Side-chain swaps in a minibinder against a DUF2383 domain-containing protein

The target was a DUF2383 domain-containing protein from the PVC group: MSFNQTREILDHAQNFHRRLIRFYLSLRDSATDEITLKLIDDLVEHEKQLEHRLADYEDDATSDTMDTFFKYMIATTDQTFENYFIPERVDVDYVIKAARDFDEHLTRFYDVMTKRAASAHVREMLENLRQLEQREQLALSKLMVTLQEA

The starting design was an 80-residue minibinder: DDDAKKTKKELIKILILNDFLFRRTSSFYIESLRFLARAAKNGGDDSPDDLRDLSREFYRFVKDYLKKRKELLEALKKAS

Folding the sequences together gives this model.
Amino acid sequence: MSFNQTREILDHAQNFHRRLIRFYLSLRDSATDEITLKLIDDLVEHEKQLEHRLADYEDDATSDTMDTFFKYMIATTDQTFENYFIPERVDVDYVIKAARDFDEHLTRFYDVMTKRAASAHVREMLENLRQLEQREQLALSKLMVTLQEA
Amino acid sequence: DDDAKKTKKELIKILILNDFLFRRTSSFYIESLRFLARAAKNGGDDSPDDLRDLSREFYRFVKDYLKKRKELLEALKKAS
């Protein structure tokens, strides 16, 4: 059993949220209305809460193996952040779309890691995290529609 | 009072965003509470105190949301 592999998975997820916080903060200078700024700041606060709570999972996690798909997912994460287009003017629709895209990436990360986890306990933990991210992605889709109708 | 200066349309969008955040954050608190409850059943030393502390944090979050929502609804009535 290697707690280091499960710890690495959760450390990557925490780092993902830290990078997402920095991404959102970098959008503030380009945001031109108060609704967009409010959404950015709310997303930053939510991501901070997710990062903080993921540390609670590390003490209860176990893992037997390092998966080569983990290395692949790390590389695609780097490419996703580095290549993500940021327009000169950032509006609420752009921020919602970006949030959905990053939630989808993290959902896929948890899905891949869940299928390769050897421990039933770790698999259940990762599946719960996957379902959480999937629900957040769906909620962002509903938010977009609701704001357009307002 | 920044809310008093906002248009009806802006206040409605803020209400929508606050409801969105409340739903997302509540789901995360609930999942975290369920995780800590399972850890307590498994005999973790930190679980009873952590569960109580997280429950208090969630309660304060709900109270703050309801207070802000009430303020926004009052501002919306004045904007009508």

All structures and effects described here came from computing predicted complexes and comparing them, and none was measured.

The first variant combined the binder swaps I16A, F20V and F28L, and it ranked lower than the start. On the binder's first helix, I16 had rested against target T146 and L147, F20 against target A139, L140 and L143, and F28 against target Q49, L50, R53 and L132. With all three shrunk, the binder could not be placed reliably. Lost nonpolar surface was a likely cause, and the starting design remained the current lead.

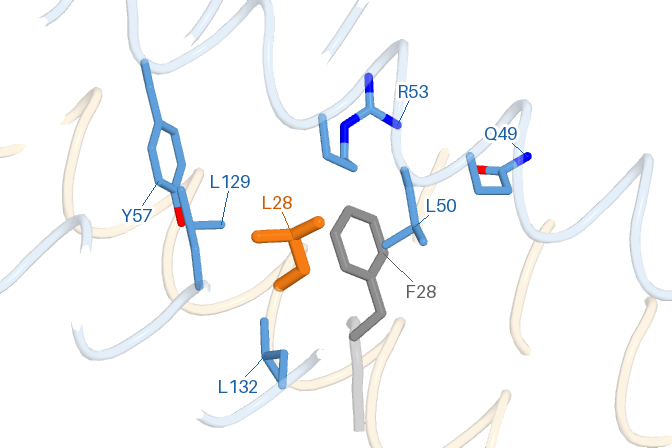
F28L is shown with the old side chain in gray, the new one in orange and target residues, including Q49, L50, R53 and L132, in blue. These views use one predicted model apiece and draw its polar contacts as dashes; the discussion ignores those that don't recur across predictions.

R24F, made alone, was predicted to diminish binding. Binder R24 had formed a hydrogen bond to target H46 and a salt bridge with target E136, while lying against both. The variant had no dependable pose, but a rigid, nonpolar ring probably suited this polar spot poorly.

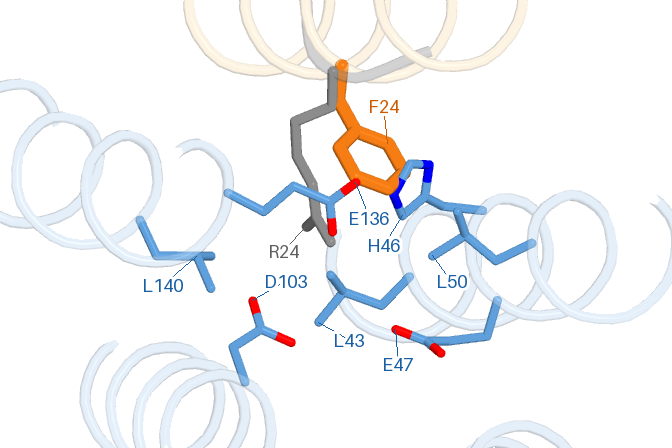
R24F is laid onto the earlier pose, near target H46, E136 and L140.

Together, R24Q, F35Y and L54T ranked worse than the current lead. The swaps took the charge from binder position 24, added a hydroxyl to the ring that had met target D56 and Y57, and shortened a second-helix leucine that had touched target R53. The new contacts were uncertain, and no single swap could be blamed.

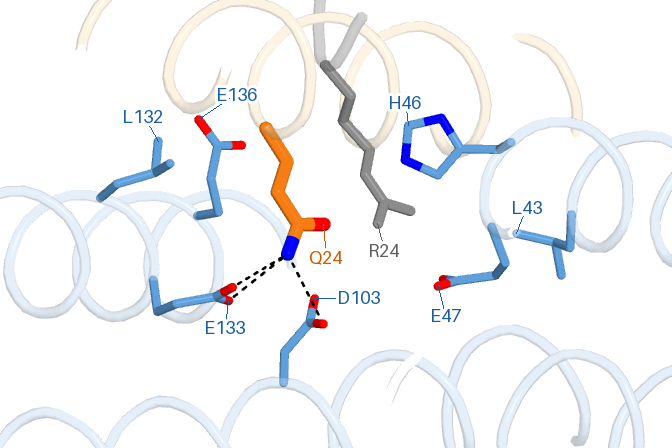
R24Q appears with target H46, L132 and E136.

With K13N, L17A and F28N, the modelled interaction got weaker. Binder K13 had leaned on target I35 and L147, L17 on target K38, L39 and L143, and F28 on the patch around target L50. No clear arrangement emerged for the variant. Alanine and asparagine offer much less hydrocarbon, so packing may have suffered at several points along the helix.

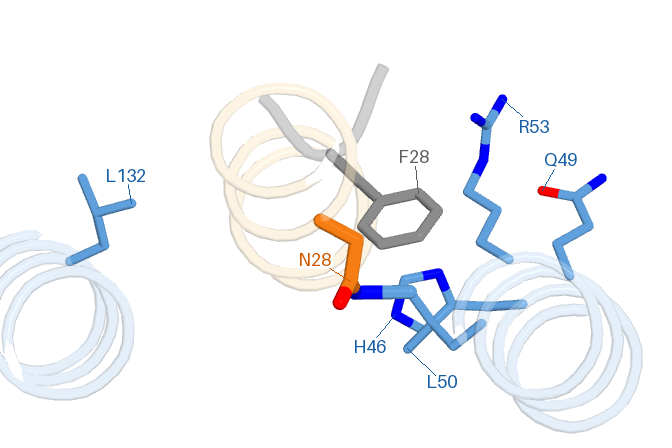
F28N is drawn beside target Q49, L50, R53 and L132.

A variant carrying F20H, R24Q and F35D was expected to reduce affinity. Its placement was unresolved. Judging from the starting complex, histidine brought polarity to the nonpolar target residues A139, L140 and L143, glutamine gave up the salt bridge to target E136, and aspartate put a like charge near target D56. Any of these could have contributed.

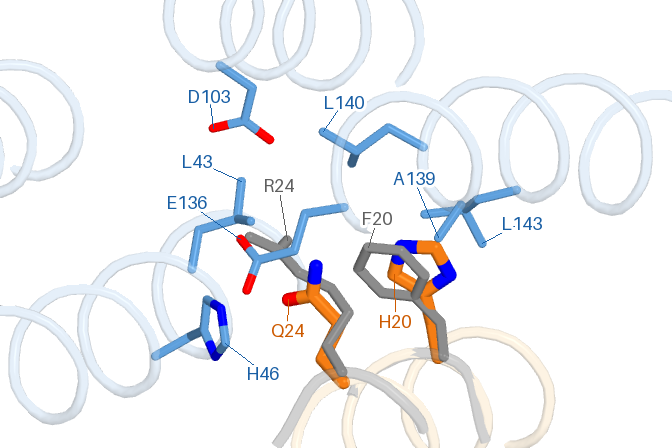
R24Q and F20H are overlaid on the earlier pose, with target H46, E136, A139, L140 and L143.

The pair R24M and E57K ranked lower. Binder R24 had been paired with target E136, and binder E57, on the second helix, with target R53. Methionine is uncharged and lysine would tend to repel arginine, so both salt bridges were presumably lost, although no trustworthy pose confirmed it. The starting design was still the current lead.

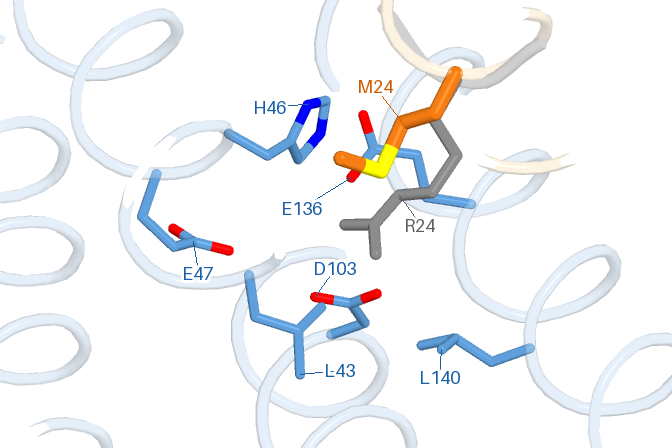
R24M is set on the earlier pose among target L43, H46 and E136.

F28H, Y29F and F35Y together were predicted to boost binding, and this variant became the current lead. The binder shifted. Where F28 had covered target Q49, L50, R53 and L132, H28 lay against target E45 and Q49 and hydrogen-bonded to Q49, a plausible fit for a polar ring. Binder Y29 had only grazed target Q49, F35 had met target D56 and Y57, and neither replacement held a consistent contact. Further along, binder L17 gained target I35, V92 and L147 but left K38, while binder K13 lost target I35 and binder I14 lost target K38. The gain could not be assigned to any one swap.

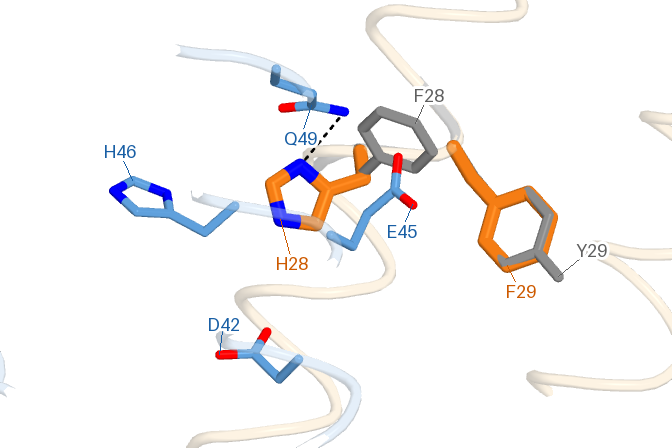
F28H and Y29F are shown near target E45, H46 and Q49, with the old binder laid onto the new pose.

Against this new lead, L17D with H28T ranked far worse. Binder L17 had been nestled among target I35, V92, L143 and L147, and H28 had supplied the hydrogen bond to target Q49. The variant found no convincing position. Placing a carboxylate in such nonpolar surroundings seemed the likeliest cost, though threonine may also have been too short to stand in for histidine.

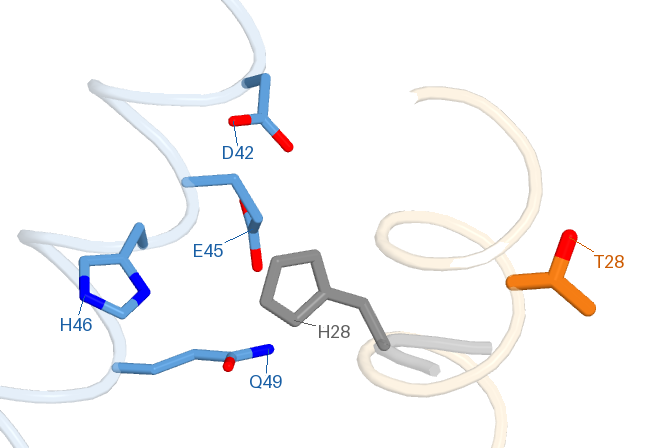
H28T is superimposed on the earlier pose beside target E45 and Q49.

The modelled interaction became much weaker with K9N, F20L and L21I. Binder K9 had only brushed target A150, whereas F20 had pressed on target L143, and L21 on target I35, K38, L39 and D42. The new contacts could not be established. Positions 20 and 21 both stayed hydrophobic, which hinted that side-chain shape mattered there too.

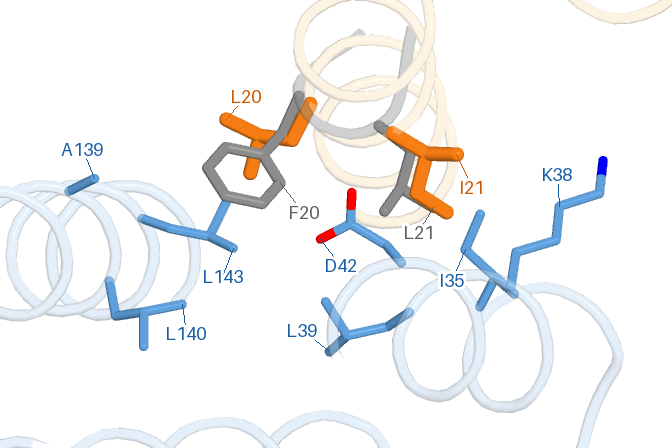
F20L and L21I are placed on the earlier pose, with target I35, L39, D42 and L143.

F20M plus T25S was expected to reduce affinity sharply. Binder F20 had contacted target L143, while T25 had scarcely reached target D42. With no reliable structure for the variant, it could only be inferred that flexible methionine was a poor substitute for a flat ring. The serine's share was unknown.

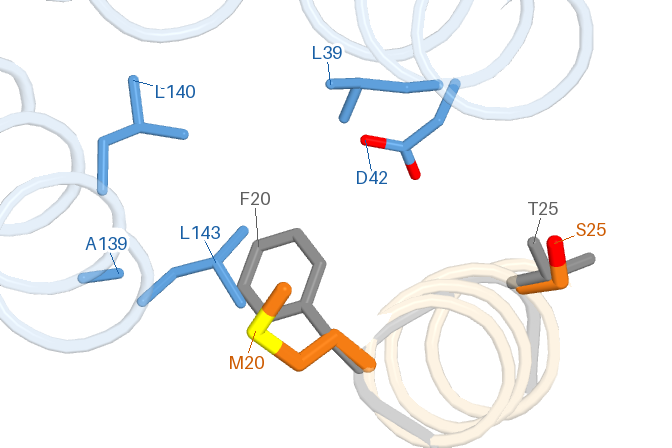
F20M and T25S are mapped onto the earlier pose near target D42, L140 and L143.

I12L and L21K left predicted binding about the same and were not carried forward. Binder position 12 lost a marginal contact with target A150. K21 gave up the leucine's packing with target I35, K38 and L39, stayed against D42, and formed salt bridges with target D42 and E45. As the binder moved, its K6 also paired with target E34, while its L17 lost target V92 and L147. New charge pairs may have roughly offset the lost nonpolar contact.

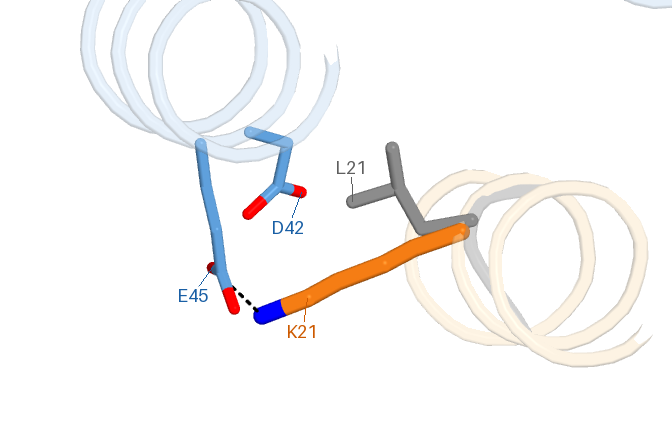
L21K is seen with target D42 and E45, the old binder being laid onto the new pose.

The single swap D46K, on the binder's second helix, ranked lower than the current lead. It reversed a charge, but neither side chain made lasting contact with the target, so the contacts did not explain the result.

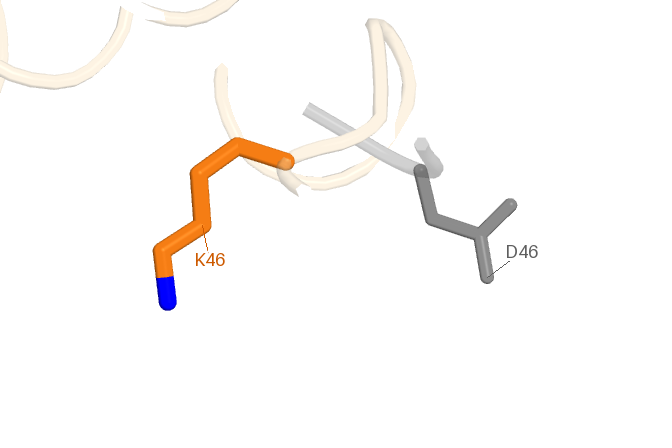
D46K is shown with the old binder laid onto the new pose and no target residue near enough to draw.

K13V with S55Q was predicted to diminish binding greatly. Binder K13 had lain against target L147, whereas S55, on the second helix, had no regular partner on the target. The variant's pose was uncertain. Short, branched valine lacks the reach of lysine and is less suited to a helix, which may have mattered, but the swaps were not tested separately.

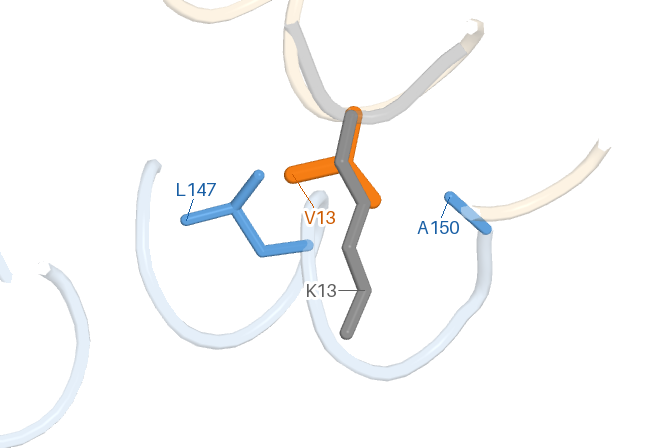
K13V is overlaid on the earlier pose next to target L147 and A150.

L21F on its own ranked far better and became the current lead. The leucine had touched target I35, K38, L39 and D42; the phenylalanine kept L39 and D42 and reached L43 and H46. The binder shifted as well, so that its K13 regained target I35 and its L17 exchanged target I35 and V92 for K38 and L39. The larger ring probably filled the space beside target L43 and H46 in a way that leucine and lysine had not. Here the gain could be credited to one swap.

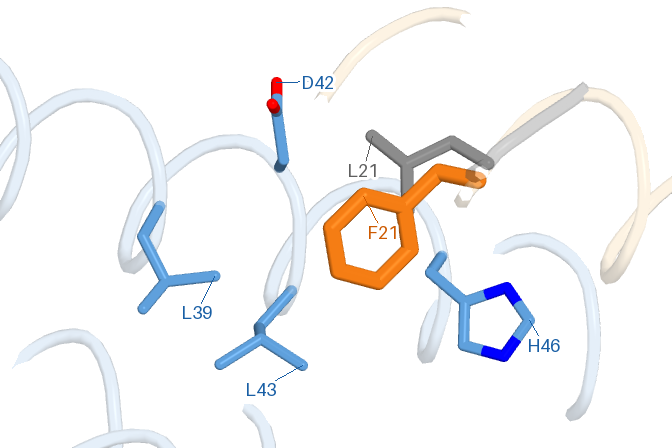
L21F is drawn with target L39, D42, L43 and H46, with the old binder laid onto the new pose.

Adding F20W, S27R and S32Y made the modelled interaction much weaker. Binder W20 kept target L140 but left A139 and L143 for D103 and E136, hydrogen-bonding to the E136 backbone. R27 packed against target L132, which serine had hardly touched, and made a salt bridge with target E136. Y32 traded the serine's hydrogen bond to target D56 for contact with target L10 and Y57. The bulkier side chains may have pushed the helix out of a better fit, since binder K13 lost target I35 and A150, and binder I16 lost target T146. None of the three was kept.

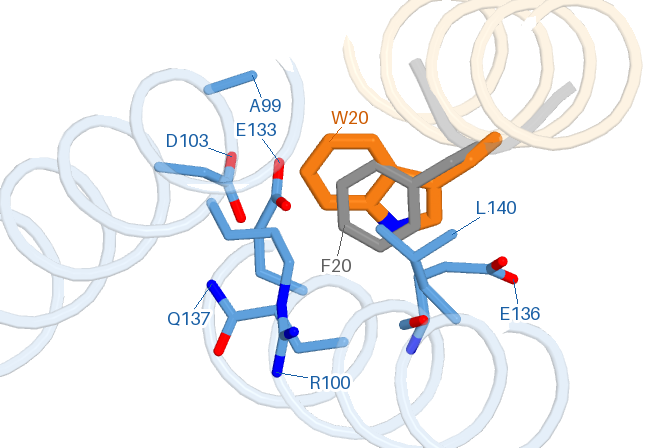
F20W appears near target D103, E136 and L140, with the old binder laid onto the new pose.

R24Q paired with F61Y was expected to enhance affinity, and both swaps were kept. In the preceding lead, binder R24 had rested on target E136 and A139 without its original salt bridge, so its charge may have become dispensable. Q24 still touched target E136, while binder H28 lost a hydrogen bond to that residue. Position 61, on the binder's second helix, had no stable target contact before or after. The contacts did not account for the gain, and neither swap could claim it alone.

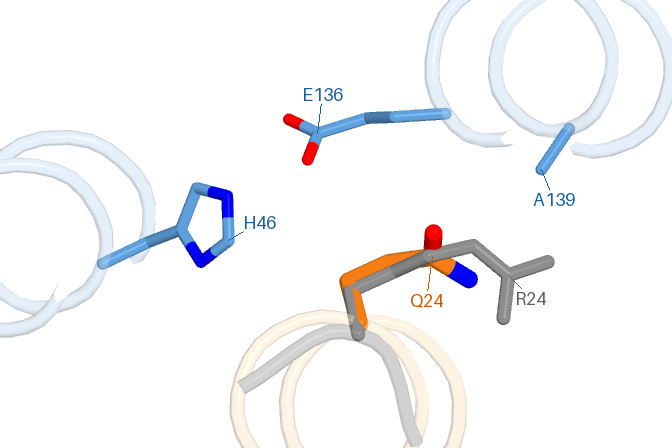
R24Q is shown with target H46, E136 and A139.

That variant was the best design overall. It carried L21F, R24Q, F28H, Y29F, F35Y and F61Y, and ranked far higher than the start: DDDAKKTKKELIKILILNDFFFRQTSSHFIESLRYLARAAKNGGDDSPDDLRDLSREFYRYVKDYLKKRKELLEALKKAS

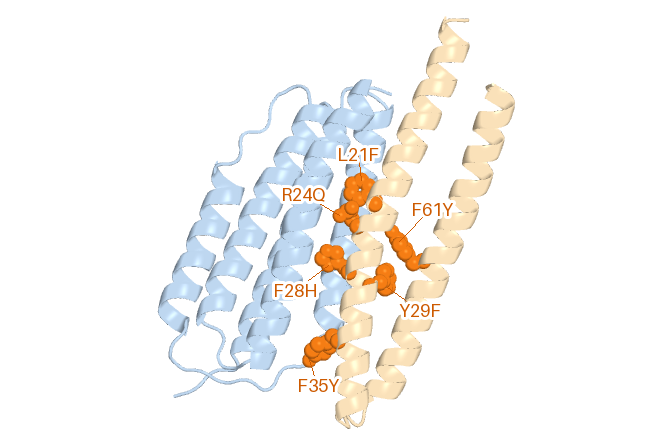
The whole final complex shows the target in pale blue, the binder in pale orange and the side chains that differ from the start as orange spheres.

Taken together, the predictions favored a binder helix with a nonpolar core of I16, L17, F20 and F21, facing target L39, L43, L140, L143 and L147, with the long chain of binder K13 alongside. Phenylalanine at position 21 had the clearest support. Leucine at 17 and phenylalanine at 20 looked worth keeping, since every variant that replaced them ranked lower, though always with other swaps present.

Beyond that core, the favored surface was more polar. Position 24 accepted arginine or, in the final setting, glutamine beside target E136. In the final complex, binder H28 lay on target L50, R53 and L132, and F29 on target Q49 and R53. Binder N18, T25 and S32 hydrogen-bonded to target K38, H46 and D56 respectively, and Y35 to target H121 and the E58 backbone. Salt bridges joined binder R38 to target E124 and binder E57 to target R53. None of these contacts was tested alone in that design.

The predictions argued against phenylalanine at binder position 24 and lysine at 46 and, less directly, against shrinking the core, putting an acid at 17, or adding bulk at 20, 27 and 32 together. Because the helix shifted between leads, these preferences were best read against the pose in which each arose.